Mutating an antibody Fv against a VbhA domain protein

The target is an antitoxin VbhA domain-containing protein.

Target sequence: MAYEPCRYAQRWPELFESLDDDQKQRVSDALANNRLEGWEPQRDDVADLADREAGRIDTAEYIRRTMSKVTGGDPV

Starting antibody, numbered sequentially along each chain: VH: QVQLVQSGAEVKKPGASVKVSCKASGYTFDISLASWVRQAPGQGLEWMGWIILETGLTSYNQKLQGRVTMTTDTSTSTAYMELRSLRSDDTAVYYCARQPVESFGGKEYWGQGTLVTVSS VL: DIVMTQSPDSLAVSLGERATINCKSSQSLYNPYNGKNPLTWYQQKPGQPPKLLIYWASNRASGVPDRFSGSGSGTDFTLTISSLQAEDVAVYYCQSPLNNKFTFGQGTKLEIK

Modelled complex:
Amino acid sequence: MAYEPCRYAQRWPELFESLDDDQKQRVSDALANNRLEGWEPQRDDVADLADREAGRIDTAEYIRRTMSKVTGGDPV
Amino acid sequence: QVQLVQSGAEVKKPGASVKVSCKASGYTFDISLASWVRQAPGQGLEWMGWIILETGLTSYNQKLQGRVTMTTDTSTSTAYMELRSLRSDDTAVYYCARQPVESFGGKEYWGQGTLVTVSS
Amino acid sequence: DIVMTQSPDSLAVSLGERATINCKSSQSLYNPYNGKNPLTWYQQKPGQPPKLLIYWASNRASGVPDRFSGSGSGTDFTLTISSLQAEDVAVYYCQSPLNNKFTFGQGTKLEIK
């Protein structure tokens, strides 16, 4: 099954370069599931998701980065 | 189709504890946050806290003076809220809501509410 | 702690007329990371859980009619219903996620005049 690039993979292909097709699909699915009209993931959001998928950061670090961008503080 | 089902109504005496559950079904599993909100009769919404199901990280309303504990069971996609040392002014409908951590809005789901009555 | 203050506490508006509800936060909600404000509006009808209306200050949630709009930035936000309908009778709440605490405004009751 071949991966079809989502619009974020088309816009920032370098963020997906280290991922295999299953990983790329999981990142694309996560972006589609959380995409909101008027809320647009920034490059750093896509990078963090790719980093977690690649194992460069763990889930706890991903959550810390993601939530601090919105709430202004670290989760306790 | 996502559905949040909360545990049934409870009647409690002052000083007791209550634990309300909130089970999600039909949910595509991602990193999600469960928030608990209560509403006393005729009053507005009061946020109680949230918990991230996958890590157990929490944030609580400090006005509840450490009386609240939130936990999760990820294997059943269930969030729990326990409120201790109940007082009559804890009488309220207790709601759970779930959302992805990435978006903070746009897609969120609410349970039907659980009435907790505290009477002397 | 952040305080979210709505005005008015209640209002009555004739069918087909514009309703305006204001929300003021004690701290700026402006998010320099994305240039947006994470202010949420909810609608709640009696006996029902809150229903998401507007997220990130101005985006309508799925299924919310075009007559609902949100605006504002920083500390001052507005929910507008451009042509009030009978089913819009409800209590409306604003909410902030700032500082990892989901703080609600006190609510604004909207009635038909």
């Amino acid at each position: 099954m071949a991966y079809e690039p989502c619009r974020y993979a088309q816009r920032w292909p370098e963020l997906f370069e280290s991922l295999d097709d299953d990983q790329k699909q999981r990142v694309s699915d996560a972006l589609a599931n959380n995409r909101l009209e008027g809320w647009e993931p920034q490059r750093d959001d896509v990078a963090d998701l790719a980093d977690r998928e690649a194992g460069r950061i763990d889930t706890a670090e991903y959550i810390r980065r993601t939530m601090s961008k919105v709430t202004g503080g670290d989760p306790v | 189709q996502v559905q949040l089902v909360q545990s049934g109504a409870e009647v409690k005496k002052p000083g007791a504890s209550v634990k309300v559950s909130c089970k999600a079904s039909g949910y595509t599993f991602d990193i999600s946050l469960a928030s608990w909100v209560r509403q006393a009769p005729g009053q507005g919404l009061e946020w109680m806290g949230w918990i991230i199901l996958e890590t157990g990280l929490t944030s609580y309303n400090q006005k509840l003076q450490g009386r609240v504990t939130m936990t999760t069971d990820t294997s059943t996609s269930t969030a729990y809220m326990e409120l201790r040392s109940l007082r009559s002014d804890d009488t309220a409908v207790y709601y759970c809501a779930r959302q992805p951590v990435e978006s903070f809005g746009g897609k969120e789901y609410w349970g039907q509410g659980t009435l907790v009555t505290v009477s002397s | 702690d952040i305080v979210m203050t709505q005005s008015p506490d209640s209002l009555a508006v004739s069918l087909g007329e514009r309703a305006t509800i204001n929300c003021k936060s004690s701290q700026s909600l402006y998010n320099p990371y994305n240039g947006k404000n994470p202010l949420t509006w909810y609608q709640q009808k009696p006996g029902q859980p809150p229903k998401l209306l507007i997220y990130w200050a101005s985006n309508r949630a799925s299924g919310v009619p075009d007559r609902f709009s949100g605006s504002g930035s920083g500390t001052d936000f507005t929910l507008t219903i451009s042509s009030l309908q009978a089913e819009d009778v409800a209590v409306y709440y604003c909410q902030s996620p700032l500082n990892n605490k989901f703080t609600f405004g006190q609510g604004t009751k909207l009635e038909i005049k």

None of these antibodies has been made or tested, so every structure and outcome is a prediction.

What happens with tyrosine in place of VH Phe29, in CDR-H1?

Prediction: The mutation is harmless but brings no gain, so the parent sequence, the best design so far, stays as it is. Phenylalanine has no consistent contact with the target, while tyrosine lies against target Glu37 and hydrogen-bonds to it. That bond may do little more than replace bonds to water.

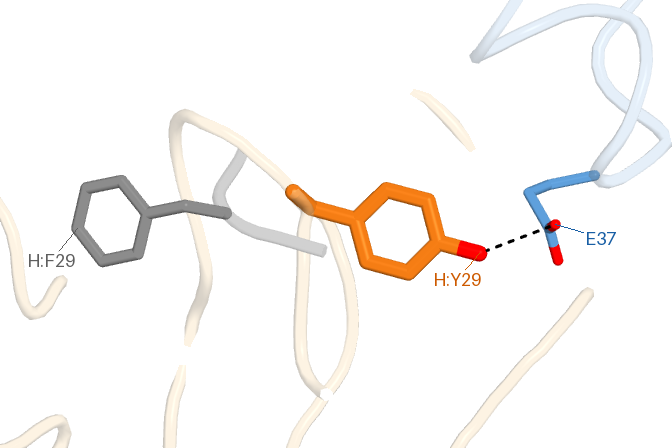
Tyrosine (orange) in place of VH Phe29 (gray) near target Glu37 (blue), with the old binder laid onto the new pose. In every panel, a dashed line is a polar contact in that particular model; only those that persist from model to model count as bonds in the text.

What about proline in place of VH Ser103, in CDR-H3, with threonine in place of VL Asn59, in CDR-L2?

Prediction: The rank holds about level, and neither mutation is kept. Serine only grazes target Asn34, whereas proline rests against target Glu37 and Trp39, and the antibody shifts its pose. Neither residue at VL 59 steadily engages the target.

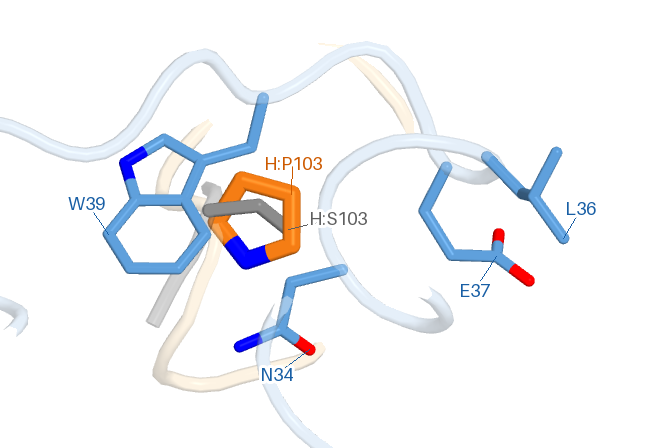
Proline in place of VH Ser103, with target Asn34, Leu36, Glu37 and Trp39.

How does tyrosine fare in place of VL Asn34, in CDR-L1?

Prediction: It ranks higher and enters the parent sequence. Asparagine just brushes target Trp39 and Gln42. Tyrosine settles against target Gln42, Asp45 and Lys69 and hydrogen-bonds to Asp45, while neighboring VL Tyr33 gains a bond to the backbone of target Asp44. A ring tipped with a hydroxyl probably suits this polar patch by offering both reach and a bonding partner.

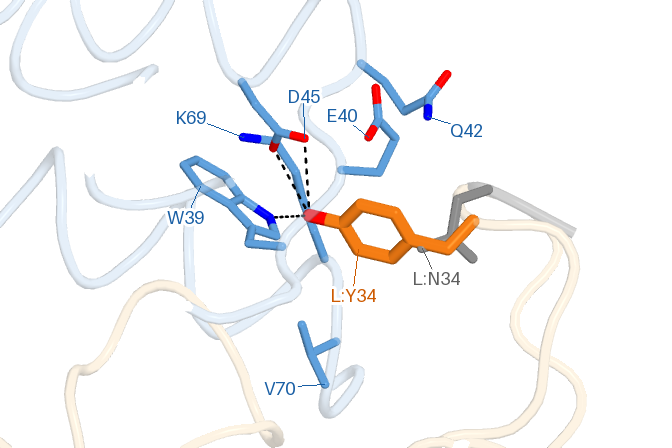
Tyrosine in place of VL Asn34, with target Trp39, Gln42, Asp45 and Lys69.

What follows from aspartate in place of VL Trp56, in CDR-L2?

Prediction: Little changes, and the parent sequence keeps tryptophan. Its ring covers target Val70, while aspartate merely skims target Gly38. VL Tyr34 picks up contact with Val70, which may make up for the missing ring.

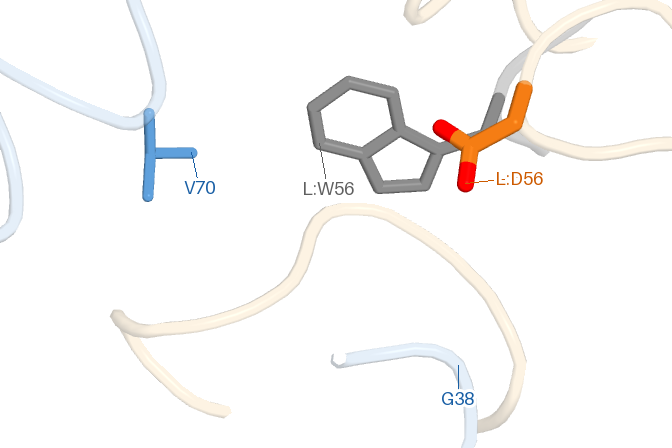
Aspartate in place of VL Trp56, with target Gly38 and Val70.

And valine in place of VL Tyr33, in CDR-L1, with isoleucine in place of VL Trp56?

Prediction: The pair ranks lower and is dropped. Tyr33 lies against target Gln42, Asp44 and Lys69 and hydrogen-bonds to the nearby backbone, and Trp56 covers target Val70. Neither smaller replacement holds a contact. Since losing Trp56 is tolerated in the previous round, Tyr33 is the likelier source of the loss.

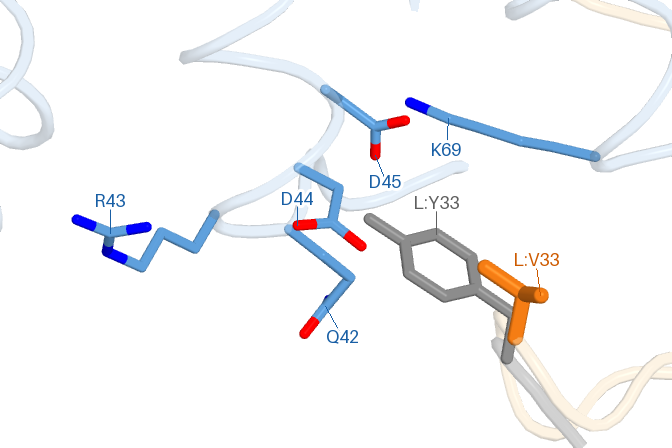
Valine in place of VL Tyr33, with target Gln42, Asp44, Asp45 and Lys69.

What comes of asparagine in place of VH Leu57, in CDR-H2, and phenylalanine in place of VL Leu98, in CDR-L3?

Prediction: The design ranks about the same, and the parent sequence stands. Leu57 sits on target Pro75 and Val76, while the polar asparagine only brushes Val76. Either residue at VL 98 scarcely reaches target Thr71. Elsewhere, VL Tyr55 meets target Gly38, and VL Tyr33 loses its bond to target Asp44.

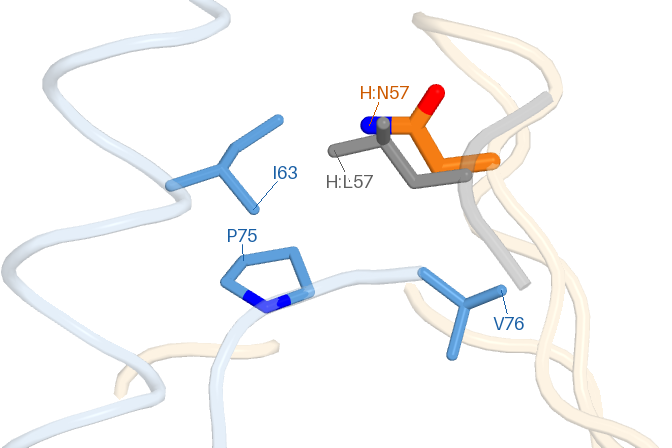
Asparagine in place of VH Leu57, with target Ile63, Pro75 and Val76.

How does CDR-H3 take leucine in place of VH Glu102 and glutamine in place of VH Glu108?

Prediction: The pair is helpful, and both mutations are carried forward. Glu102 contacts target Asn34, Trp39, Tyr62 and Thr66, hydrogen-bonding to Trp39 and Tyr62. Leucine gives up those bonds and fits against target Asn34, Trp39 and Asp45, while VH Ser103 gains a hydrogen bond to target Asn34. Removing a negative charge near Asp45 may explain the gain. VH 108 has no steady target contact either way, but its share cannot be separated.

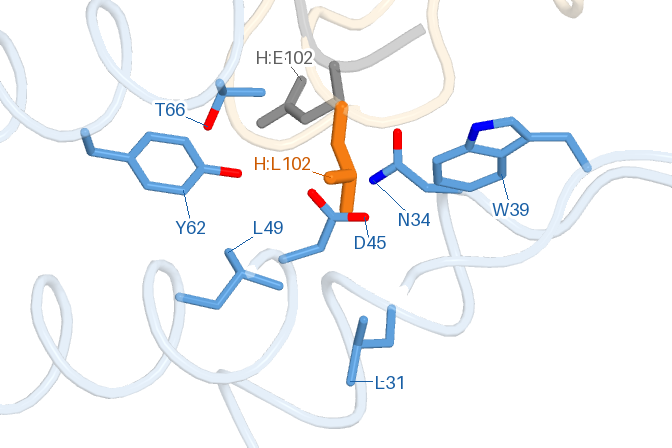
Leucine in place of VH Glu102, with target Asn34, Trp39, Asp45, Tyr62 and Thr66.

What of tryptophan in place of VH Leu33, in CDR-H1, with serine in place of VL Asn59?

Prediction: This is a loss, and neither is kept. Tryptophan meets target Met67 as leucine does, but VH Val101 loses its hold on that methionine, perhaps crowded by the larger ring. Serine also gives up the contact that Asn59 now makes with target Gly38, so either mutation could be responsible.

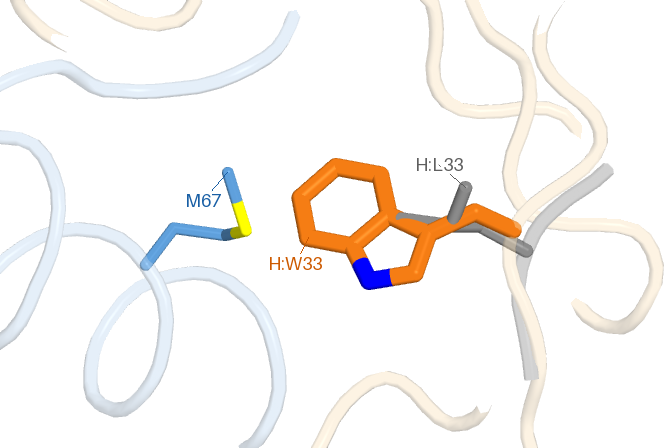
Tryptophan in place of VH Leu33, with target Met67.

Where does isoleucine in place of VH Thr55, in CDR-H2, leave the design?

Prediction: It ranks alongside the parent sequence, which retains threonine. Both side chains touch target Ile63, and isoleucine exchanges target Thr59 for Ala60, apparently an even trade.

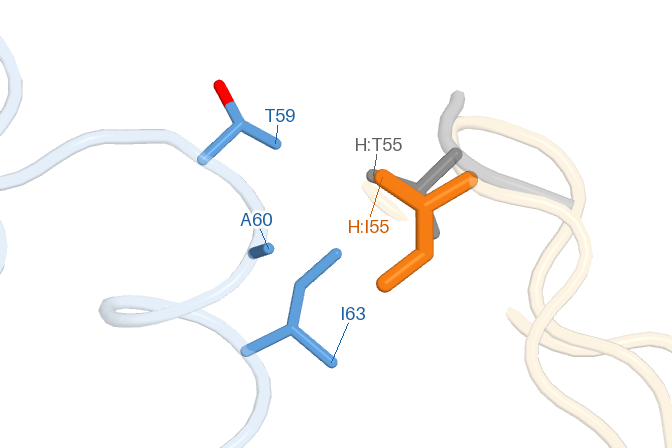
Isoleucine in place of VH Thr55, with target Thr59, Ala60 and Ile63.

What happens with valine in place of VH Asp30, in CDR-H1, and phenylalanine in place of VH Ser103?

Prediction: The combination is harmful and is set aside. Valine cannot keep the aspartate's salt bridge to target Arg52. Phenylalanine spreads farther than serine, reaching target Leu31, Arg35 and Pro41, but forfeits the hydrogen bonds to target Asn34, and VH Leu102 comes away from target Trp39 and Asp45. The added surface seems not to repay these losses.

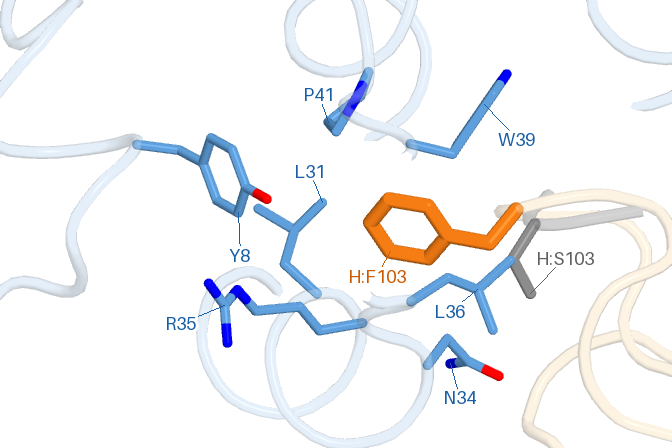
Phenylalanine in place of VH Ser103, with target Leu31, Asn34, Arg35, Trp39 and Pro41.

What does leucine do in place of VH Val101, in CDR-H3?

Prediction: The design ranks lower, so valine stays. Leucine keeps the contacts with target Thr66 and Met67 and adds Ile63, while VH Thr55 loses target Thr59. These contacts do not clearly explain the result.

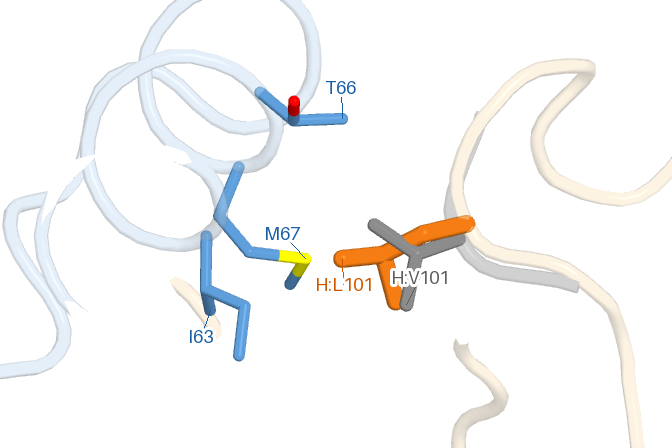
Leucine in place of VH Val101, with target Ile63, Thr66 and Met67.

How about phenylalanine in place of both VH Leu102 and VL Tyr33?

Prediction: The round ends in a loss, leaving the parent sequence unchanged. At VH 102 the ring trades target Asp45 for Tyr62, and adjacent VH Ser103 lets go of target Asn34. At VL 33 the packing survives, but the bond to the target Asp44 backbone goes with the hydroxyl. Either missing polar interaction could matter.

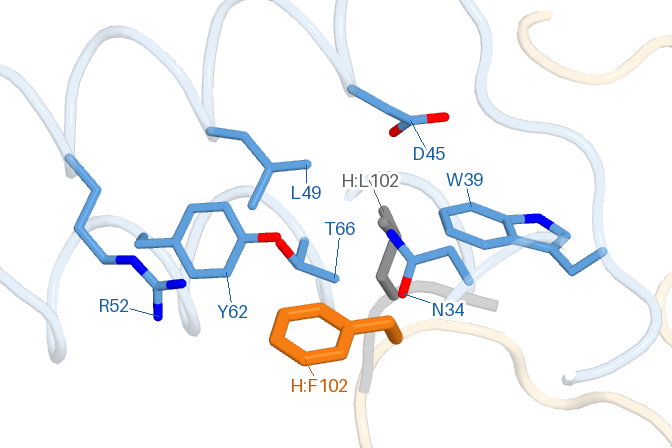
Phenylalanine in place of VH Leu102, with target Asn34, Trp39, Asp45 and Tyr62.

What is the effect of arginine in place of VL Phe102, in CDR-L3?

Prediction: It ranks far lower and is discarded. Phenylalanine only grazes target Met67, and arginine makes no lasting contact. Yet VH Leu33 loses Met67, and VH Ser103 loses target Asn34. The phenylalanine may support the loops where VH and VL meet, a setting in which a charge would be costly.

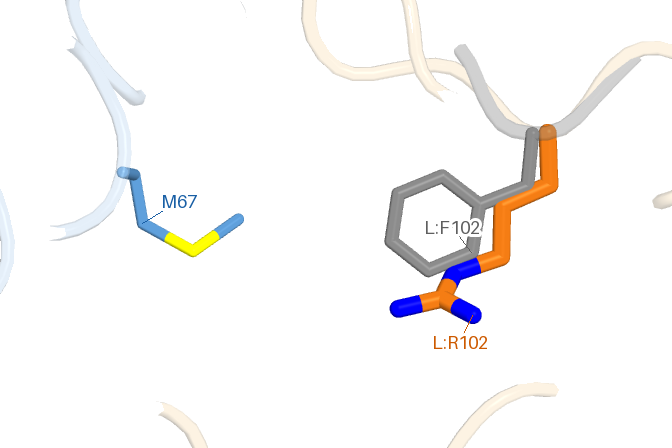
Arginine in place of VL Phe102, with target Met67.

And threonine in place of VL Tyr34, with alanine in place of VL Pro97, in CDR-L3?

Prediction: The loss is large, and both are rejected. Tyrosine spans target Trp39, Gln42, Asp45 and Lys69 and bonds to Asp45, whereas the short threonine retains only Lys69. Both residues at VL 97 lightly touch target Val70 and Thr71. The missing tyrosine is the likelier cause, though removing proline may also loosen its loop.

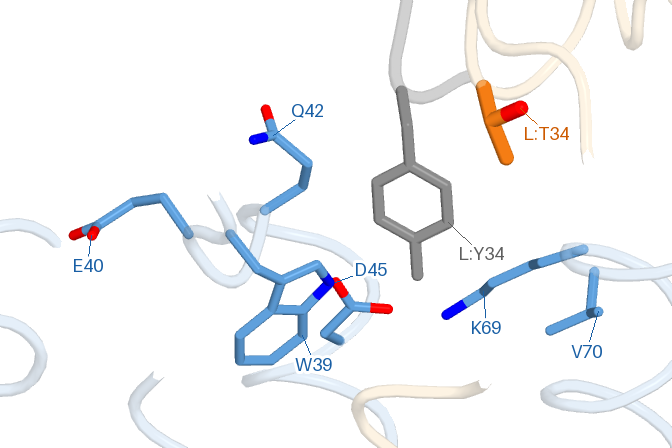
Threonine in place of VL Tyr34, with target Trp39, Gln42, Asp45 and Lys69.

What about tyrosine in place of VH Phe29 again, now with leucine in place of VL Lys36, in CDR-L1?

Prediction: The pair ranks higher, and both join the parent sequence. Tyrosine rests on target Asn33, which phenylalanine hardly reaches. Lysine skims target Gly38 and Trp39, while leucine lays a nonpolar surface against that tryptophan. The tyrosine alone makes no difference in the first round, which points toward leucine, but the parent sequence has since changed and the credit is uncertain.

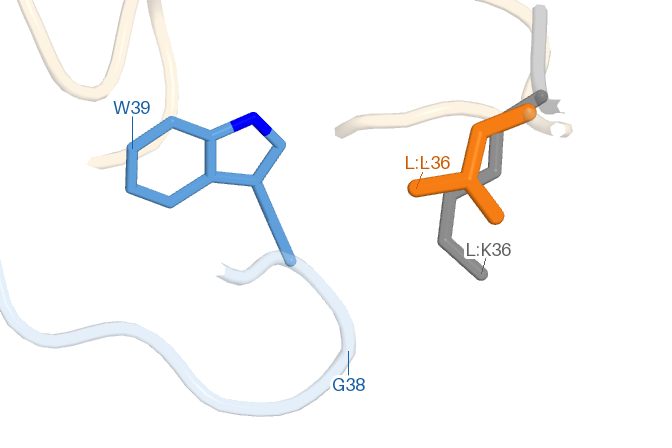
Leucine in place of VL Lys36, with target Gly38 and Trp39.

This design is the best overall and ranks far above the start, with a confidently predicted interface. It carries VH Tyr29, Leu102 and Gln108, and VL Tyr34 and Leu36.

Final sequence: VH: QVQLVQSGAEVKKPGASVKVSCKASGYTYDISLASWVRQAPGQGLEWMGWIILETGLTSYNQKLQGRVTMTTDTSTSTAYMELRSLRSDDTAVYYCARQPVLSFGGKQYWGQGTLVTVSS VL: DIVMTQSPDSLAVSLGERATINCKSSQSLYNPYYGLNPLTWYQQKPGQPPKLLIYWASNRASGVPDRFSGSGSGTDFTLTISSLQAEDVAVYYCQSPLNNKFTFGQGTKLEIK

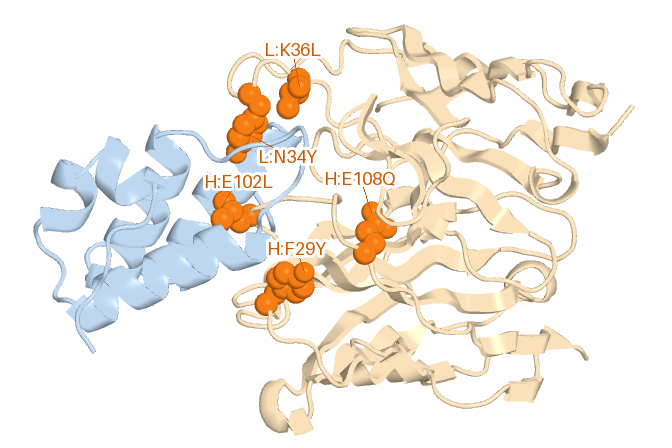
The final complex, with the target pale blue, the binder pale orange and side chains that differ from the start as orange spheres.

What, then, does this target want? The predictions favor tyrosines at VL 33 and 34, supplying rings and hydrogen bonds to the patch of target Gln42, Asp44, Asp45 and Lys69. Around target Trp39 they favor leucines over charged residues at VH 102 and VL 36, although each arrives with a second mutation. They also favor designs that keep VH Ser103 bonded to target Asn34 and VH Asp30 paired with target Arg52.

Along the target helix from Ile63 to Thr71, the modelled interface rests on nonpolar VH Ile31, Leu33, Trp50, Ile52, Val101 and Phe104, with hydrogen bonds from VL Asn31, Asn99 and Asn100. VH 55, VH 57 and VL 56 appear more forgiving. The predictions argue against arginine at VL 102 and leucine at VH 101 and, less certainly because the mutations come in pairs, against small residues at VL 33 and 34 or bulky rings at VH 33, 102 and 103.